Engineer: A lone glutamine sits among the leucines, alanines and charged residues of this helical site on a DUF904 domain-containing protein from Xanthomonadaceae.

The target sequence is MNPQLFPRQPRRMRQPPKEVLREQLVTAADELIRLRAENQRLRDAAHSTAEQLRAALAIAEGGQHGPIQPEDRQ

The starting design, a three-helix minibinder, is SRRLRRKIRRAARKLERAVRSFERNSGGMATKRQKLRLARAMIRLYRLAIALLREKGSRKALATARRLAGHRRDVIREYRRIAA

Predicted structure:
């Protein structure tokens, strides 16, 4: 168990540890929000890639015939 | 061609594995390695799909290929940001 990082004594006139802690927490939260947004963008891009591949394959495989025509396709 | 379609199916399976690996850690943060692996799989898959569409050559296929080329460039840009 790490020792406590902050004094538990009654507060004096100074507030710097509490204000510094608050700033550190806000900074960490902002970084987490940024990193989660990056993860979400990559996830969305991967799903979009899969969808676009499926559409591209349909176009390339001959999408003109509609369903089920036996064809001399390669 | 049939060879190109086989390459695409193989690349699609690689993308699925990269997504699964990425999602395994998505409750936390994906690692840099996972992010780069995912981006690389997307970039390759776009390249192969564009090649297939250009081989088909119809107006719709070529228009789609141009659209996918734009998306591929976007993923390459993101790859570089992550790798830096």
């Amino acid at each position: 168990m790490n020792p406590q990082l902050f004094p538990r004594q009654p507060r004096r006139m100074r507030q710097p540890p509490k204000e510094v802690l608050r700033e550190q927490l806000v900074t960490a939260a902002d970084e987490l929000i940024r990193l989660r947004a990056e993860n979400q963008r990559l996830r969305d891009a991967a799903h979009s890639t899969a969808e676009q591949l499926r559409a591209a394959l349909a176009i390339a495989e001959g999408g003109q015939h509609g369903p089920i025509q036996p064809e001399d396709r390669q | 061609s049939r060879r190109l379609r086989r390459k695409i199916r193989r690349a699609a399976r690689k993308l699925e594995r990269a997504v699964r690996s990425f999602e395994r850690n998505s409750g936390g943060m994906a690692t840099k390695r996972q992010k780069l692996r995912l981006a690389r799989a997307m970039i390759r898959l776009y390249r192969l799909a564009i090649a297939l569409l250009r081989e088909k050559g119809s107006r719709k296929a070529l228009a789609t290929a141009r659209r996918l080329a734009g998306h591929r460039r976007d993923v390459i840009r993101e790859y570089r940001r992550i790798a830096a």

What kind of evidence do we have?

Analyst: Every structure and binding outcome here is computed, not measured. Each variant is compared with the reference, the best design so far, and all substitutions are in the binder.

Engineer: What does Lys56Gly do? The helix 2 lysine rests against target Ala60.

Analyst: It is predicted to diminish binding, and no reliable pose emerges. Glycine probably gives up both that contact and some helix stability.

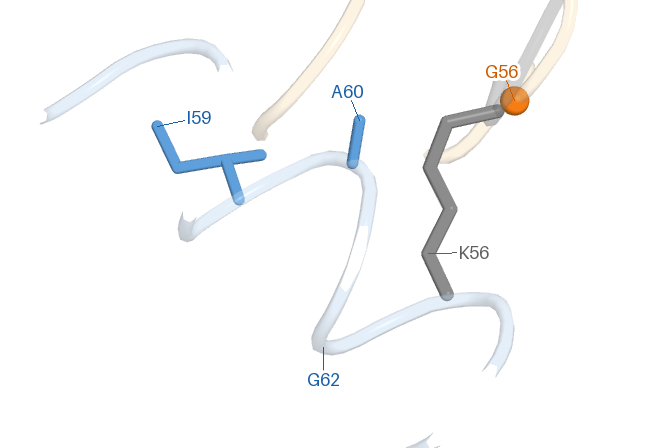
Lys56Gly near target Ile59, Ala60 and Gly62, with the old side chain gray, the new orange and target residues blue. Dashes in these pictures mark polar contacts in a single prediction; a bond that most other predictions lack is treated as absent in the text.

Engineer: And Phe22Met, in helix 1, where the ring meets target Asn39 and Leu42?

Analyst: Expect a weaker binder. Its placement is uncertain, but a flexible chain may cover this patch less well than a flat ring.

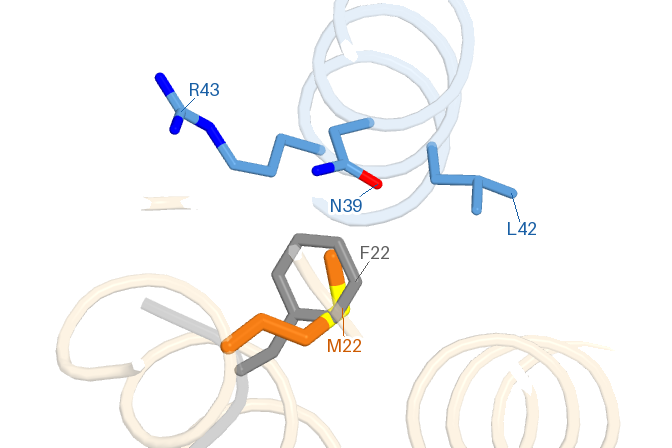
Phe22Met beside target Asn39, Leu42 and Arg43.

Engineer: Tyr46Arg replaces a helix 2 tyrosine that touches and hydrogen-bonds to target Thr49.

Analyst: That is a predicted gain, and it becomes the reference. Arginine keeps both interactions and adds hydrogen bonds to target Ser48 and Gln52. Its reach and multiple donors seem to suit this polar cluster. Elsewhere, binder Phe22 picks up target Arg43, while binder Ile8 leaves target Leu57.

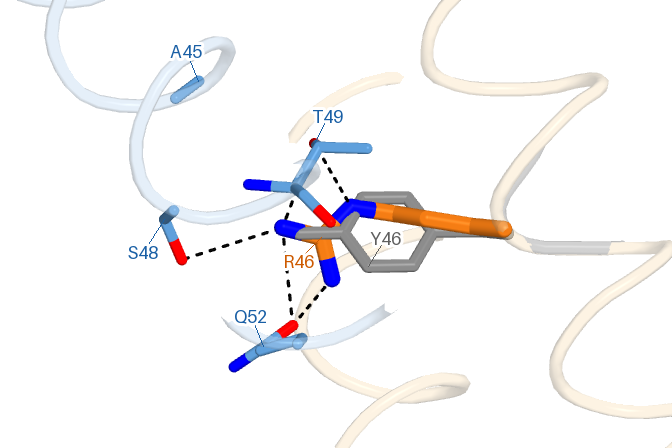
Tyr46Arg with target Ala45, Ser48, Thr49 and Gln52, the old binder overlaid on the new pose.

Engineer: What about Glu78Ala? This helix 3 glutamate pairs with target Arg41 but lies near the like-charged target Glu38.

Analyst: The predicted loss is large, with no dependable pose. The salt bridge may be worth more than the repulsion costs.

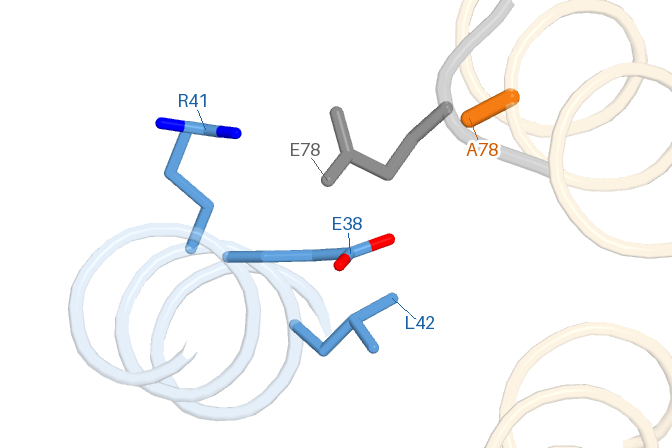
Glu78Ala near target Glu38, Arg41 and Leu42.

Engineer: Lys35Ile changes a helix 2 lysine that lies against target Glu38 and Leu42 and forms a salt bridge with the glutamate.

Analyst: It is expected to be a much weaker binder, and cannot be placed confidently. Isoleucine is hydrophobic like lysine's stem, but presumably lacks the reach and charge needed here.

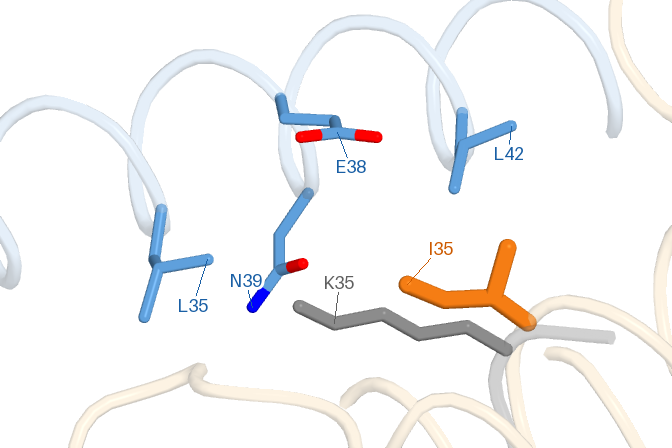
Lys35Ile among target Leu35, Glu38, Asn39 and Leu42.

Engineer: How do Arg5Tyr and Gly57Glu fare together? The helix 1 arginine pairs with target Glu61, and the loop glycine has no steady contact.

Analyst: Predicted binding is essentially unchanged, so the reference stays. Tyrosine settles on target Leu57, the new glutamate finds no lasting partner, and binder Lys56 hydrogen-bonds to the backbone of target Ala60. These contacts may offset the lost salt bridge.

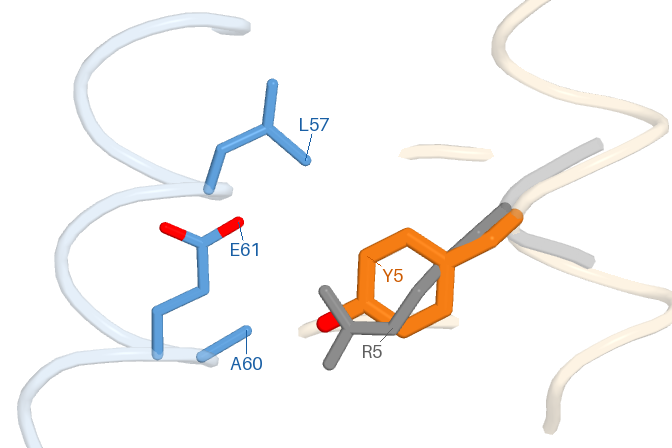
Arg5Tyr near target Leu57, Ala60 and Glu61.

Engineer: Glu23Gln alters the helix 1 residue that forms a salt bridge with target Arg43.

Analyst: A loss is predicted. Glutamine only grazes Arg43, and binder Phe22 loses it too. The charge probably holds that arginine in place.

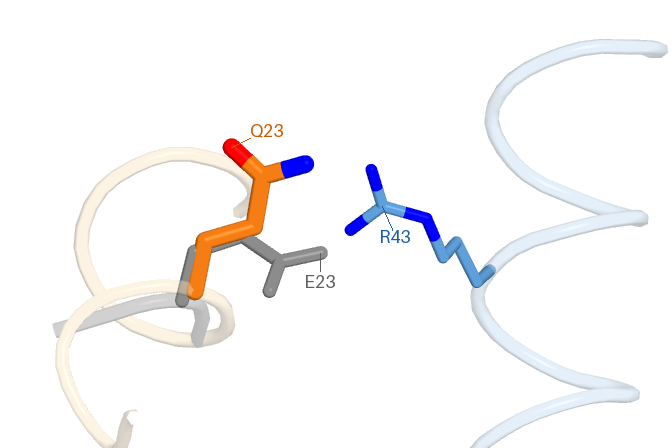
Glu23Gln and target Arg43, the old binder overlaid on the new pose.

Engineer: What of Leu45Gln with Leu52Lys, both in helix 2? The first leucine touches target Thr49 and Leu53, the second target Ala60.

Analyst: The pair is predicted to diminish binding sharply. Glutamine retains only target Leu53, lysine still meets Ala60, and binder Arg46 loses its bond to target Ser48. Polar groups probably fit this largely hydrophobic stretch poorly, though neither substitution can be singled out.

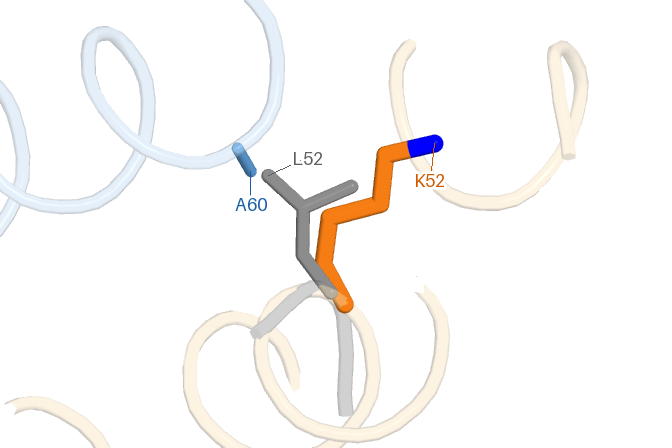
Leu52Lys against target Ala60, the old binder overlaid on the new pose.

Engineer: And Leu45Trp with Leu52Lys, replacing the same leucines and their contacts?

Analyst: Another large predicted loss, this time without a trustworthy pose. Tryptophan may be too bulky, or the lysine shared by both variants may be responsible.

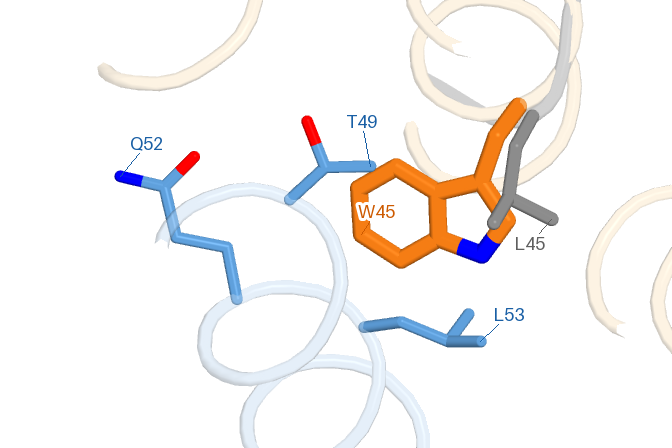
Leu45Trp near target Thr49, Gln52 and Leu53, the variant overlaid on the earlier design's pose.

Engineer: What happens with Phe22Ile? In the reference, the ring touches target Asn39, Leu42 and Arg43.

Analyst: It is expected to be a far weaker binder, with its pose unresolved. Taken with methionine, this suggests that hydrophobicity alone cannot replace the aromatic face.

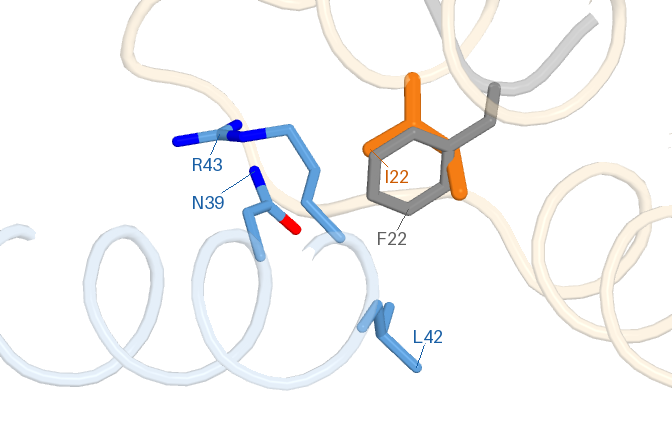
Phe22Ile beside target Asn39, Leu42 and Arg43.

Engineer: Suppose Phe22Ile comes with His71Leu. Besides the ring's contacts, that involves a helix 3 histidine touching and hydrogen-bonding to target Gln52.

Analyst: The predicted loss is severe, and no convincing pose appears. Phe22Ile does that alone, so we learn little about His71Leu.

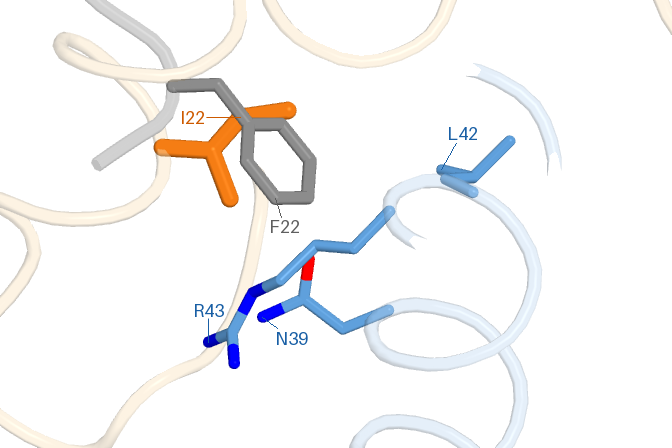
Phe22Ile, from the double variant, with target Asn39, Leu42 and Arg43.

Engineer: Met29Leu is in the loop after helix 1, where methionine touches target Leu35.

Analyst: This is predicted to boost binding and is carried forward. Leucine keeps Leu35 and also meets target Arg36 and Asn39. Its branched shape likely nestles better between these helical turns.

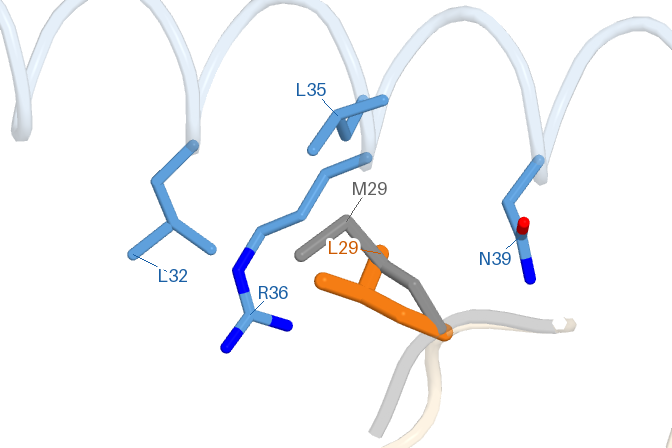
Met29Leu among target Leu32, Leu35, Arg36 and Asn39, the old binder overlaid on the new pose.

Engineer: How about Glu23Asp with Leu53Phe? The glutamate pairs with target Arg43, and the helix 2 leucine contacts target Ala56 and Ile59.

Analyst: Together they give a large predicted loss. Aspartate keeps the salt bridge, but phenylalanine touches only Ala56. Binder Arg5 loses target Glu61, binder Met42 loses target Thr49, and the backbone of binder Ala30 loses target Asn39. The shorter acid or the larger ring might shift the whole binder.

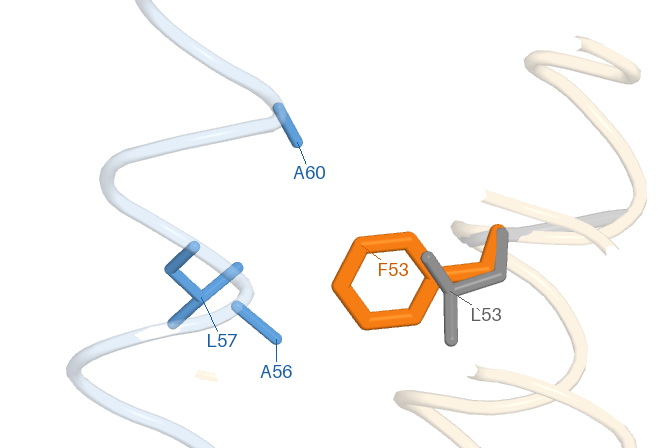
Leu53Phe near target Ala56, Leu57 and Ala60, the old binder overlaid on the new pose.

Engineer: And Leu53Ala alone, at that same contact with target Ala56 and Ile59?

Analyst: It is predicted to diminish binding greatly, leaving the pose in doubt. Alanine is probably too small to fill the space.

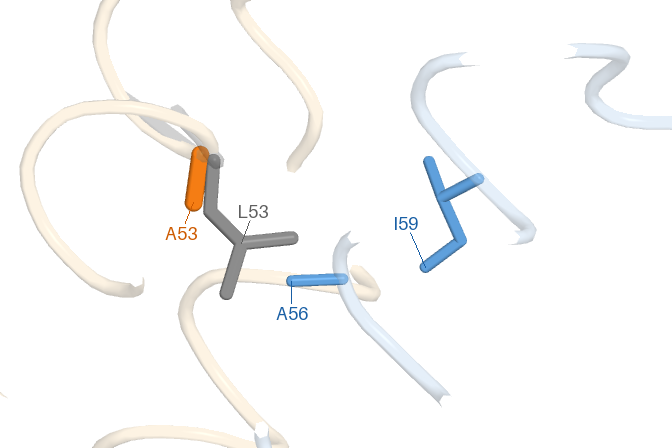
Leu53Ala facing target Ala56 and Ile59.

Engineer: Consider Leu15His with Leu68His. The helix 1 leucine touches target Thr49, and the helix 3 leucine target Gln52.

Analyst: This variant is expected to be a stronger binder and takes over as the reference. Both histidines keep those contacts, and His15 adds target Ala46. Binder Arg46 bonds to the backbone of target Ala45, while binder Ala49 and Leu52 reach target Leu53 and Leu57, respectively. Polar rings may suit the threonine and glutamine, but the credit cannot be divided.

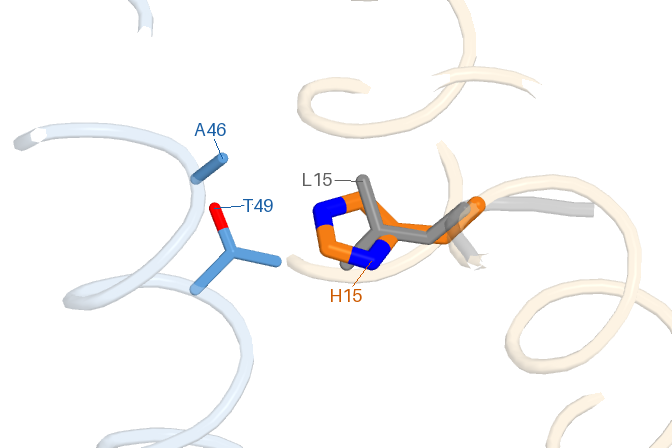
Leu15His against target Ala46 and Thr49.

Engineer: What do Lys35Glu and Arg81Ile do? The lysine pairs with target Glu38 and touches Leu42, while the helix 3 arginine sits near the like-charged target Arg41.

Analyst: They bring a predicted loss. Glutamate keeps the packing and hydrogen-bonds to target Asn39, but faces Glu38 with a matching charge. Isoleucine makes no steady contact. The missing positive charge at binder position 35 is a plausible cause, as with Lys35Ile, though this pair does not isolate it.

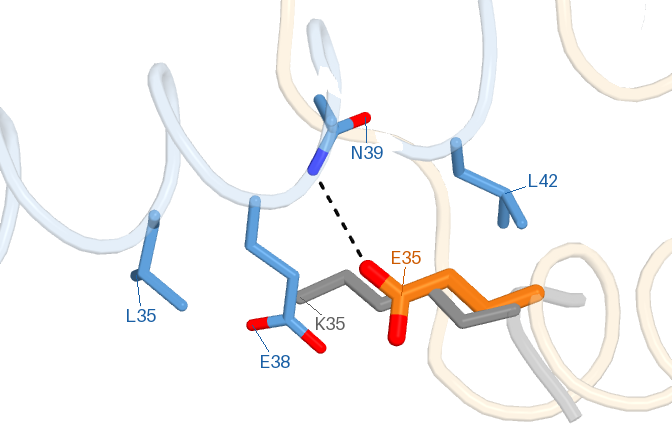
Lys35Glu among target Leu35, Glu38, Asn39 and Leu42.

Engineer: And Ala61Lys, where the helix 3 alanine just brushes target Ile59?

Analyst: Expect a much weaker binder. Lysine does lie against Ile59, but binder Lys60 loses that contact, and binder Arg46 loses its bonds to target Ser48 and Gln52. The extra bulk may nudge the helices out of alignment.

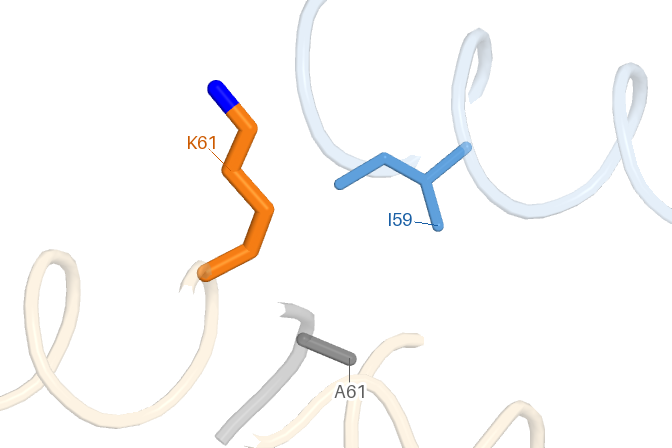
Ala61Lys beside target Ile59.

Engineer: Which design is best overall?

Analyst: The one carrying Tyr46Arg, Met29Leu, Leu15His and Leu68His. It is expected to be a far stronger binder than the start, and its interface is modelled with confidence.

Its sequence is SRRLRRKIRRAARKHERAVRSFERNSGGLATKRQKLRLARAMIRLRRLAIALLREKGSRKALATARRHAGHRRDVIREYRRIAA

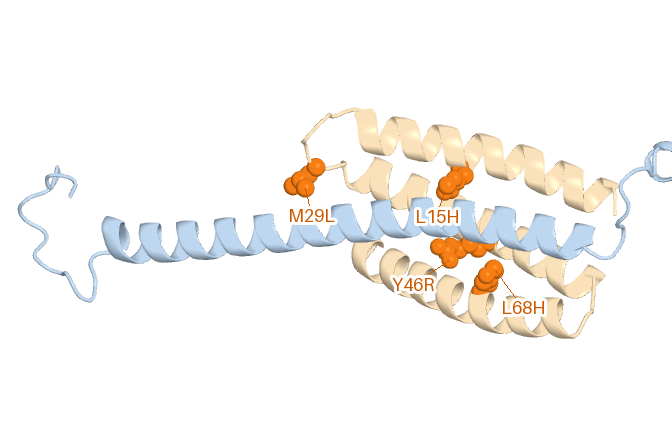
The final complex, with the target pale blue, the binder pale orange and side chains that differ from the start as orange spheres.

Engineer: So what does this target want from a binder?

Analyst: The predictions favor side chains matched to each stretch of its helix. At one end, that means binder Leu29 on target Leu35 and an aromatic Phe22 over target Asn39, Leu42 and Arg43. Nearby, binder Glu23, Lys35 and Glu78 supply opposite charges for target Arg43, Glu38 and Arg41, respectively.

In the middle, they favor binder Arg46 bonding to target Ser48, Thr49 and Gln52, flanked by the histidine pair at binder positions 15 and 68. Farther along, they favor leucines at binder positions 45, 52 and 53 against the hydrophobic face spanning target Leu53 to Ala60, with binder Lys56 retained and a small residue at binder position 61.

They disfavor breaking those three salt bridges, replacing the Phe22 ring, shrinking binder Leu53, or adding a contact at the expense of the central hydrogen bonds.